Biochemist: Which surface of the target does this binder cover? The target is a macro domain-containing protein from Bacilli, and the design is a 63-residue minibinder.

Target sequence: MLHVVQGDLLESDCTVIAHQCNCFNTMGAGIAKQIKNKYPLAYVMDQQAPYSPMDRLGEVTFAFYDSPPLLIFNLYGQYSYGKGRHTDYNALSNSISKMMRTIQSMPEHVRQEFPFVKVGVPYGLGSGLAGGYWNKVKLILDYYSEEFKIDIFAYKL

Starting binder: MKVELVKIREDDDYYYYDFKVIEGDPLTIAKFLAFMLGVPYEGKKNAENAKVDGDTITIRVKK

Predicted complex (target, then binder):
């Protein structure tokens, strides 16, 4: 089930966090910039993915940290950036599905690092700077939360 | 763990991600880097998709 909670995602007890990225690797604004600053390996994985921008749409990249254990997912739910609506809901849906499959299929040496799985996203994922509608993104998140039986927590500041 | 991506090299078939270990055990880190890059790796210093030499890790990724 998707849950909306009050708090700062980046100071939460989540062991998995995700945010939406564009396919041109900018991570220049909003929570993406905060993730780049706090978790530079997430930016490295975003910058150094070998896909063309079009092949990146609907995909994920991610970083792993071990102290404390954390997965950080870059969800490619939009092609471009700037003014206007850029969220591609089909691409975002595919990215979320791939994240959930990655969580469920972690190799044992990774899985044993995590005391628990708690998935956090920013409230308004894909709807702020990317211009999508949160109610639609919320339905997508809840669908995959129920499909994979993994609760998702949307953190509202 | 702390790592630095030094460069990506390539040939016709593969990308080669060269990392420098700043903090942590290189073999353990190589297993996590292989996971992040989607390649199989069992943790040996010289394997098909990974080479670990001191603080240097190379992960090979099929194009």
């Amino acid at each position: 089930m998707l849950h909306v909670v009050q708090g700062d995602l980046l100071e939460s007890d989540c062991t998995v966090i995700a945010h939406q990225c564009n396919c041109f690797n900018t991570m220049g604004a909003g929570i993406a910039k905060q993730i780049k600053n706090k978790y530079p390996l997430a930016y490295v994985m975003d910058q150094q993915a070998p896909y063309s921008p079009m092949d990146r749409l609907g995909e994920v990249t991610f970083a792993f940290y071990d102290s404390p254990p954390l997965l950080i997912f870059n969800l490619y739910g939009q092609y471009s950036y700037g003014k206007g609506r850029h969220t591609d809901y089909n691409a975002l849906s595919n990215s979320i599905s791939k994240m959930m499959r990655t969580i469920q299929s972690m190799p044992e040496h990774v899985r044993q690092e995590f005391p628990f799985v708690k998935v956090g996203v920013p409230y308004g994922l894909g709807s702020g700077l990317a211009g999508g509608y949160w109610n639609k993104v919320k339905l997508i998140l809840d669908y995959y939360s129920e499909e994979f039986k993994i609760d998702i927590f949307a953190y509202k500041l | 763990m702390k790592v630095e991506l030094v460069k990506i090299r390539e040939d016709d078939d593969y990308y080669y991600y060269d990392f420098k270990v700043i903090e942590g055990d290189p073999l353990t880190i190589a297993k996590f880097l292989a996971f992040m890059l989607g390649v199989p790796y069992e943790g040996k210093k010289n394997a098909e998709n990974a080479k670990v030499d001191g603080d240097t890790i190379t992960i090979r990724v099929k194009k």

Structural biologist: A largely hydrophobic patch, where the target's strand residues F62, A63, F64 and L71 meet helix residues such as L41, M45 and V110. The binder's first helix covers it with F32, F35 and M36, while its first two strands reach the target's V44, Q48 and P50. All structures and outcomes here are computed predictions, not measurements.

Biochemist: What does the first trial, M1R+M36L, do to the binder?

Structural biologist: It scores far below the starting design, which remains the current lead. Binder M1, in the terminal loop, normally touches target F64 and D66, and M36 nestles among target L41, M45, F62, A63 and F64. The variant has no reliable placement, and the effects of the two edits cannot be separated.

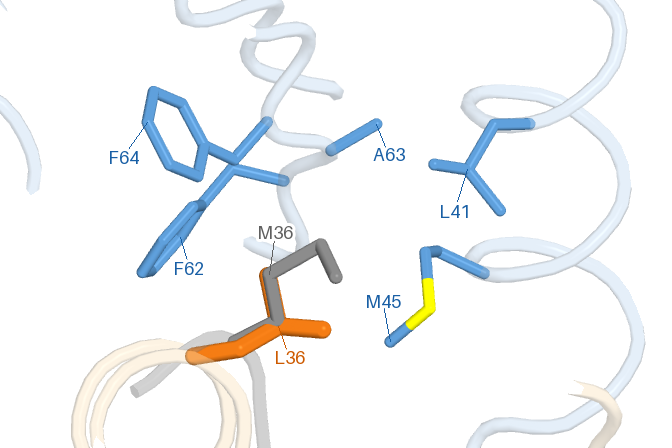
M36L beside target L41, M45 and F62, with the old side chain gray, the new one orange and target residues blue. Only one of the repeated predictions is pictured each time, with dashes for its possible hydrogen bonds; the text follows the consensus of the predictions, so the two can differ.

Biochemist: How about Y15Q+F32L?

Structural biologist: That scores below the current lead. On the binder's second strand, Y15 rests on target P50, whereas glutamine only grazes A49 and P50. Leucine at 32 keeps target F64 but gives up H109, V110 and E113, suggesting that it lacks the ring's reach.

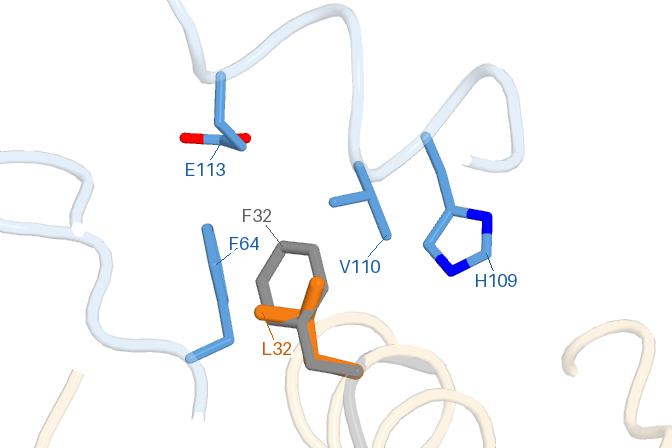
F32L with target F64, H109, V110 and E113.

Biochemist: And K31A+F35D, both in the first helix?

Structural biologist: The pair is predicted to be strongly deleterious. Binder K31 lies against target H109, and F35 fills a pocket lined by F62, L71, T102, M106, P107 and V110. No dependable pose emerges, plausibly because burying aspartate's charge there is costly.

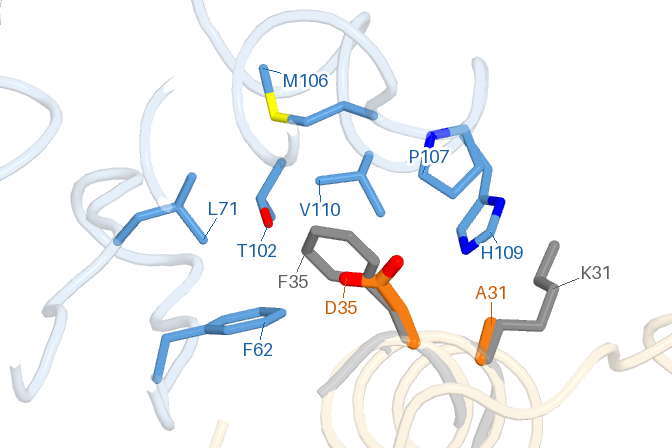
F35D and K31A overlaid on the earlier pose, near target F62, L71 and H109.

Biochemist: What about I8Q+F35L?

Structural biologist: It falls far below the current lead, and its position on the target is uncertain. Leucine is hydrophobic but may underfill the F35 pocket. The trial also replaces I8, a first-strand contact with target Q48, so either edit could contribute.

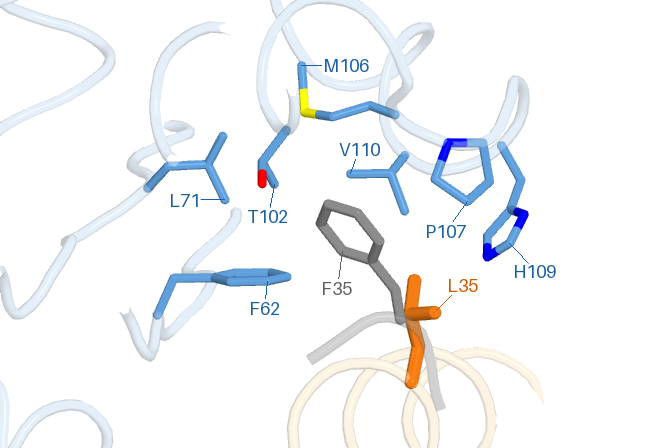
F35L among target F62, L71, M106 and V110.

Biochemist: What happens with Y17F+M36R?

Structural biologist: It scores far below the current lead, with no trustworthy pose. Y17F removes the hydroxyl that presumably makes this second-strand residue's hydrogen bond to the backbone of target Q48. Arginine brings a charge that probably suits M36's greasy surroundings poorly.

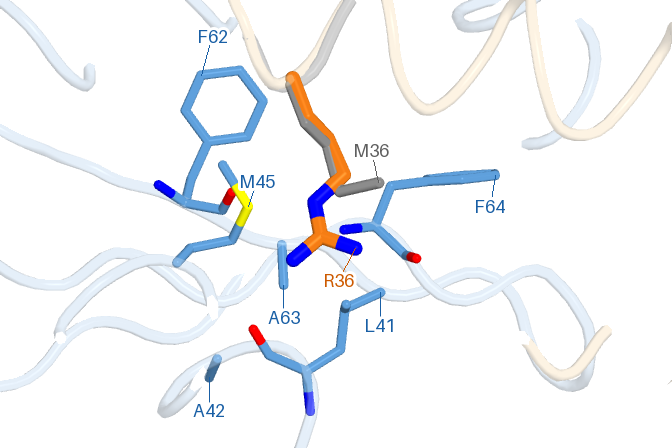
M36R overlaid on the earlier pose, with target L41, M45, F62 and F64.

Biochemist: And L5S+M36Y?

Structural biologist: The prediction is strongly deleterious, and the new contacts are unresolved. Serine offers less surface than first-strand L5, which touches target V44 and Q48. Tyrosine may be too broad and rigid for the space that methionine occupies.

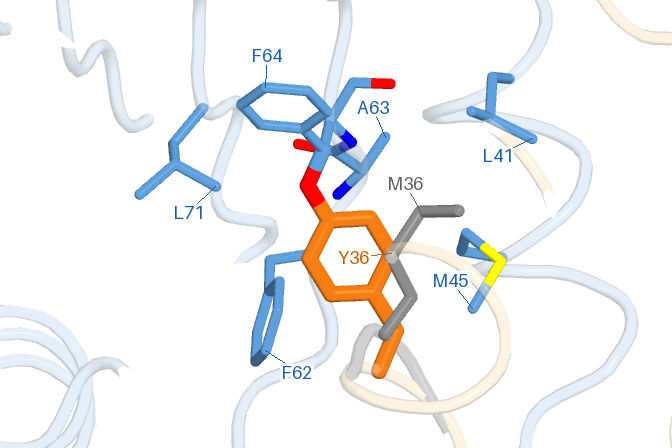
M36Y near target M45, F62, F64 and L71.

Biochemist: How does M36A+A50S fare?

Structural biologist: Far below the current lead. Alanine at 36 keeps target F62 but loses L41, M45, A63 and F64, and binder F32 loses target H109. Position 50, on the binder's third strand, has no stable target contact either way, so the shortened side chain at 36 is the likelier cause.

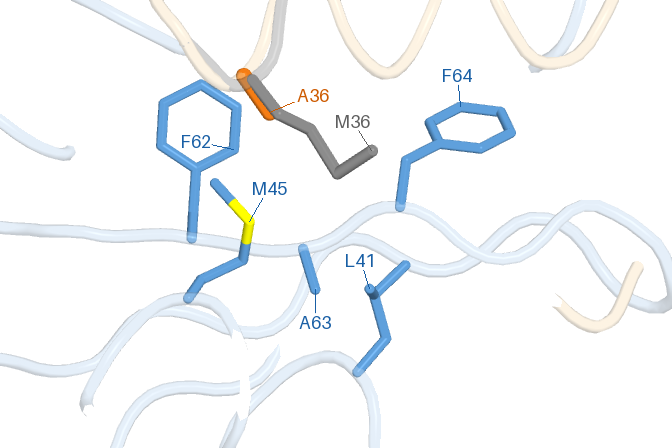
M36A with target L41, M45, F62, A63 and F64.

Biochemist: What does M1K+Y15F give?

Structural biologist: It scores far below the current lead. Binder K1 forms a salt bridge with target D66, but lacks methionine's backbone hydrogen bond to D66 and its contact with F64. F15 still rests on target P50. These modest changes don't readily explain so large a drop.

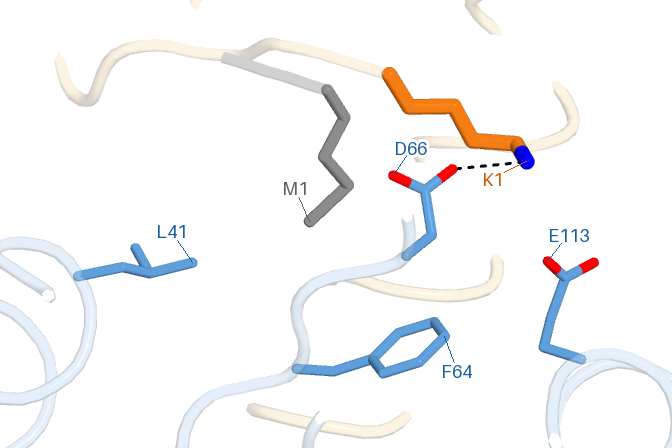
M1K near target F64, D66 and E113.

Biochemist: And the neighbouring edits F35M+M36F?

Structural biologist: Together they are predicted to be highly deleterious, with no reliable pose. The swap preserves the helix's composition, which suggests that the sites by target L71 and M45 select for shape as well as hydrophobicity.

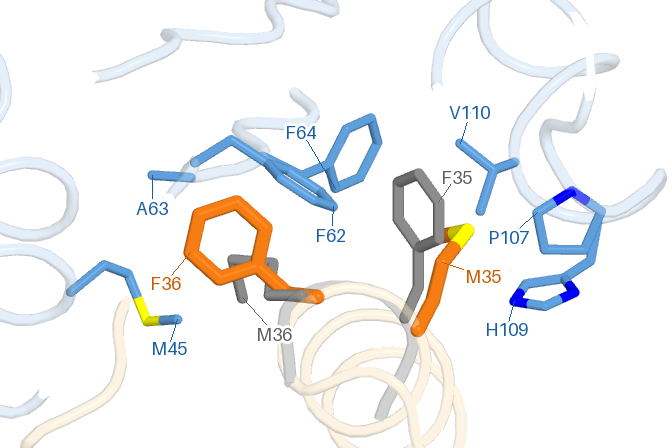
F35M and M36F overlaid on the earlier pose, beside target M45, F62, F64 and V110.

Biochemist: What about Y15W+F35P?

Structural biologist: It lands far below the current lead and cannot be placed with confidence. Proline removes the pocket-filling ring and a backbone hydrogen-bond donor, so it may also distort the helix. What tryptophan does near target P50 is unknown.

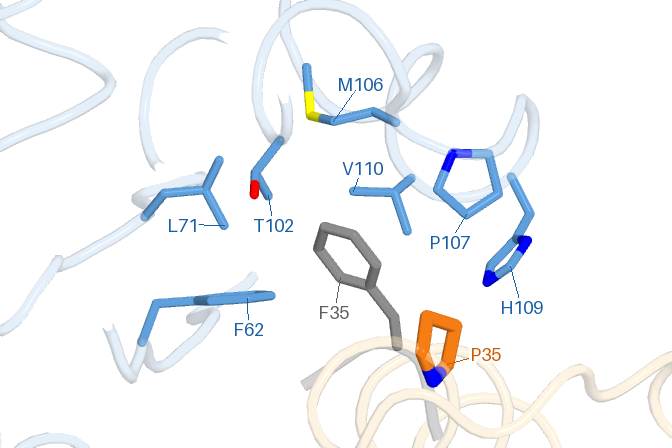
F35P overlaid on the earlier pose, with target F62, L71 and P107.

Biochemist: How does V3L+F35I compare?

Structural biologist: It scores far below the current lead. On the first strand, position 3 trades target L41 for a glancing touch on P40. Isoleucine at 35 makes no lasting target contact, and binder M36 also loses L41. A short, branched side chain seems a poor substitute for the ring.

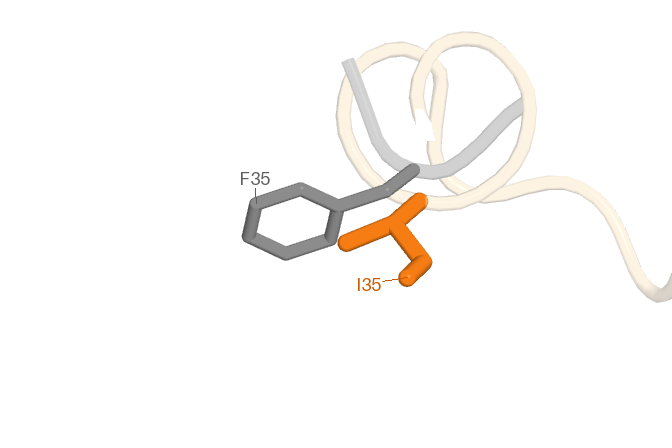
F35I with the old binder laid onto the new pose and no target residues drawn.

Biochemist: And M1L+L5H?

Structural biologist: That is predicted to be about neutral, so the current lead stays. Binder L1 loses methionine's packing but keeps the backbone hydrogen bond to target D66, and H5 touches target V44 and Q48 as leucine does. Both positions appear to allow some variety.

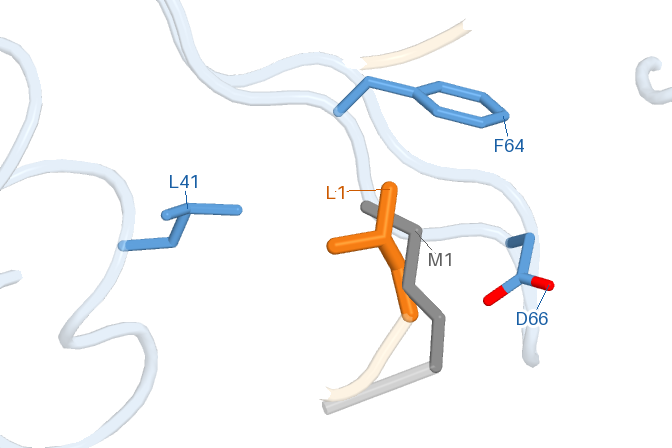
M1L beside target L41, F64 and D66.

Biochemist: What about M1K+L5Q at the same positions?

Structural biologist: It scores far below the current lead. The pose is too uncertain to say whether contacts with target D66, V44 and Q48 survive. Every variant with lysine or arginine at binder position 1 drops sharply, hinting that a positive side chain is unwelcome, though each carries another edit.

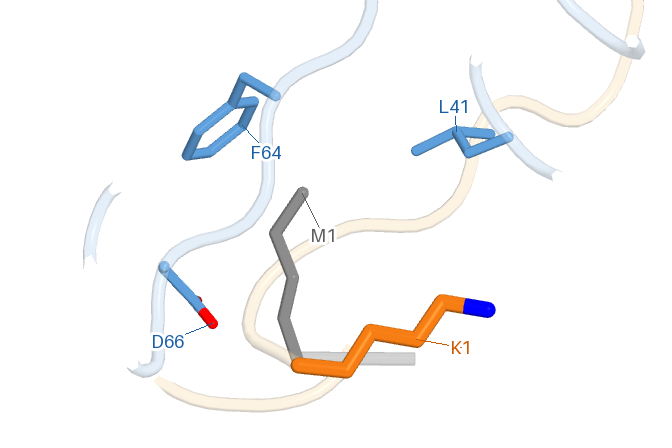
M1K with target L41, F64 and D66.

Biochemist: What comes of E10K+M36A?

Structural biologist: A strongly deleterious prediction, without a dependable pose. Binder E10, on the first strand, has no persistent target contact, so losing methionine's packing is the simpler explanation, although the charge reversal could matter.

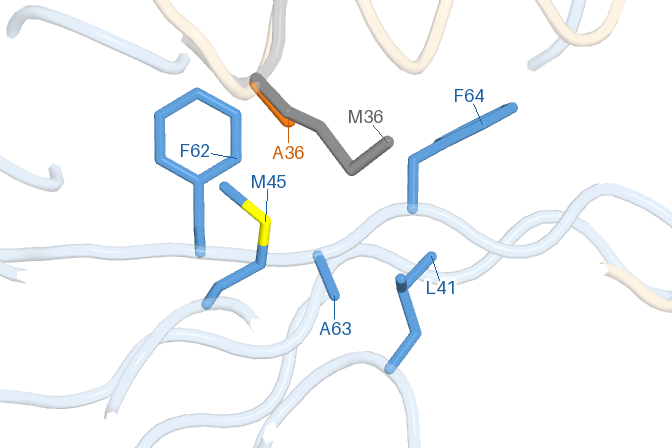
M36A among target L41, M45, F62 and F64.

Biochemist: And E10R+M36A?

Structural biologist: This too scores far below the current lead, with its placement unresolved. M36A fares badly alongside three different edits, which strengthens the inference that its reach toward target L41 and M45 matters.

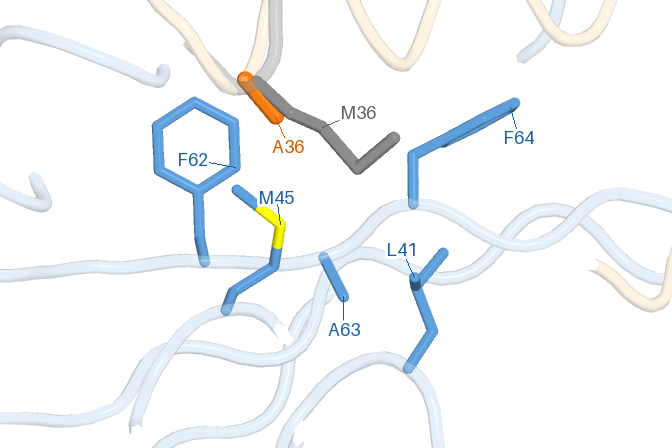
M36A near target L41, M45, A63 and F64.

Biochemist: How does L5N+Y17N do?

Structural biologist: It scores above the starting design and becomes the current lead. Binder N5 keeps target V44 and hydrogen-bonds to Q48, while N17 lies against Q48 in place of tyrosine's bond to its backbone. Small amides plausibly suit this polar residue, but neither edit can be credited alone.

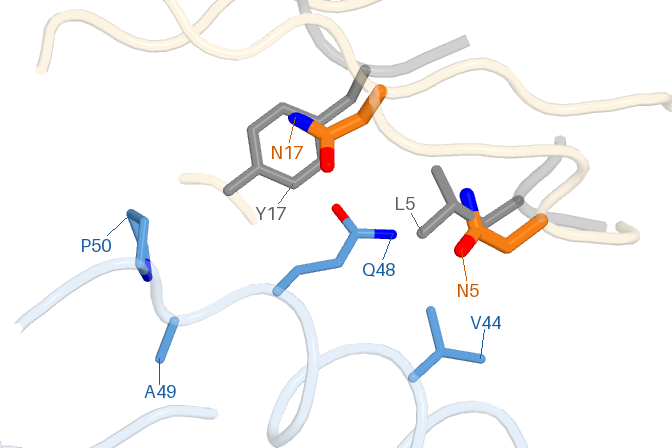
L5N and Y17N with target V44, Q48, A49 and P50.

Biochemist: From there, what does N5F+F35W do?

Structural biologist: It is predicted to be beneficial and becomes the current lead, retaining N17. Binder F5 exchanges the hydrogen bond for packing against target Q48 and keeps V44. W35 holds target F62, L71, M106, P107 and V110, though not T102. Larger aromatic surfaces at either position may outweigh the losses, which include binder Y15's contact with target P50 and K31's backbone hydrogen bond to target H109.

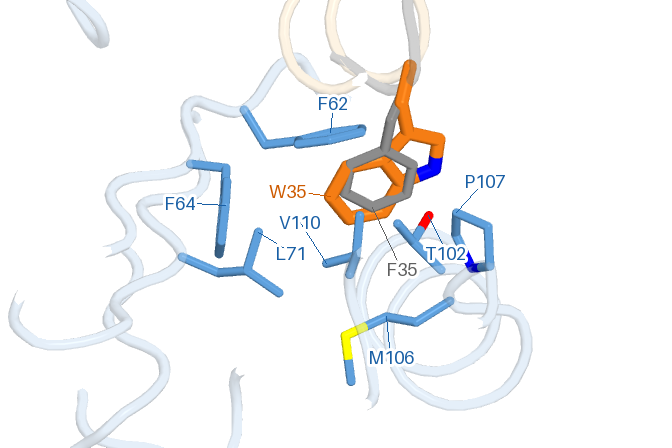
F35W among target F62, F64, L71, M106 and V110.

Biochemist: What about F32D+M36Q?

Structural biologist: It scores below the current lead and is set aside. Binder D32 keeps target F64 and hydrogen-bonds to H109, but loses V110 and E113. Q36 retains methionine's partners except L41 and adds a hydrogen bond to the backbone of target F64. The new polar bonds apparently don't repay the lost hydrophobic packing.

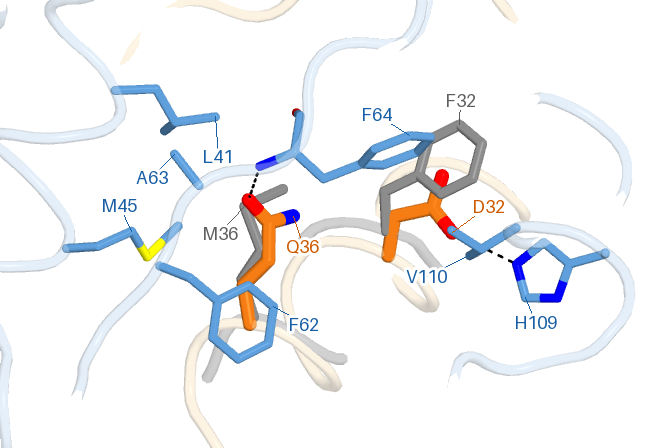
M36Q and F32D beside target M45, F64, H109 and V110.

Biochemist: And M1G+I8L?

Structural biologist: That scores above the current lead and replaces it. Binder G1 has no side chain to pack, yet keeps the backbone hydrogen bond to target D66, and L8 touches target Q48 as isoleucine does. Binder F32 gains target D66 and W35 gains F64, so the helix may settle more snugly, though which edit allows this is unclear.

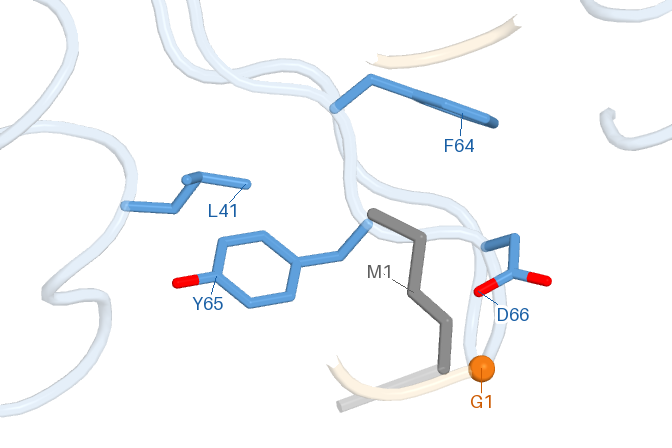
M1G near target L41, F64, Y65 and D66.

Biochemist: Which design is best overall?

Structural biologist: That one, carrying M1G+L5F+I8L+Y17N+F35W relative to the start. It scores far above the starting design, and its interface is predicted with confidence.

Final binder: GKVEFVKLREDDDYYYNDFKVIEGDPLTIAKFLAWMLGVPYEGKKNAENAKVDGDTITIRVKK

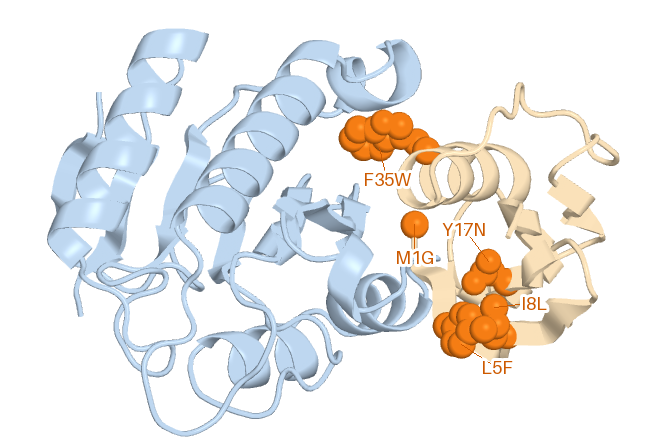
The whole final complex, with the target pale blue, the binder pale orange and side chains that differ from the start as orange spheres.

Biochemist: So what does this target want from a binder?

Structural biologist: The predictions favor a hydrophobic helix face built on binder positions 32, 35 and 36. Position 35 suits an aromatic ring, phenylalanine or tryptophan, in the pocket by target F62, L71 and V110. Position 36 suits flexible methionine, reaching among target L41, M45 and F64, and phenylalanine at 32 spans target F64 to E113. Binder K31 and L37 flank these, on target H109 and M45 respectively.

The edges allow more choice. Binder position 5 covers target V44 and Q48 with leucine, histidine, asparagine or, in the best design, phenylalanine. That design also has leucine at 8, against Q48, and asparagine at 17. At position 1, the backbone hydrogen bond to target D66 seems to matter more than side-chain packing, and glycine suffices.

The predictions disfavor variants with aspartate, proline or other nonaromatic residues at 35, any tested replacement of M36, leucine or aspartate at 32, or a positive side chain at 1. Because the edits all come in pairs, these single-position preferences remain inferences.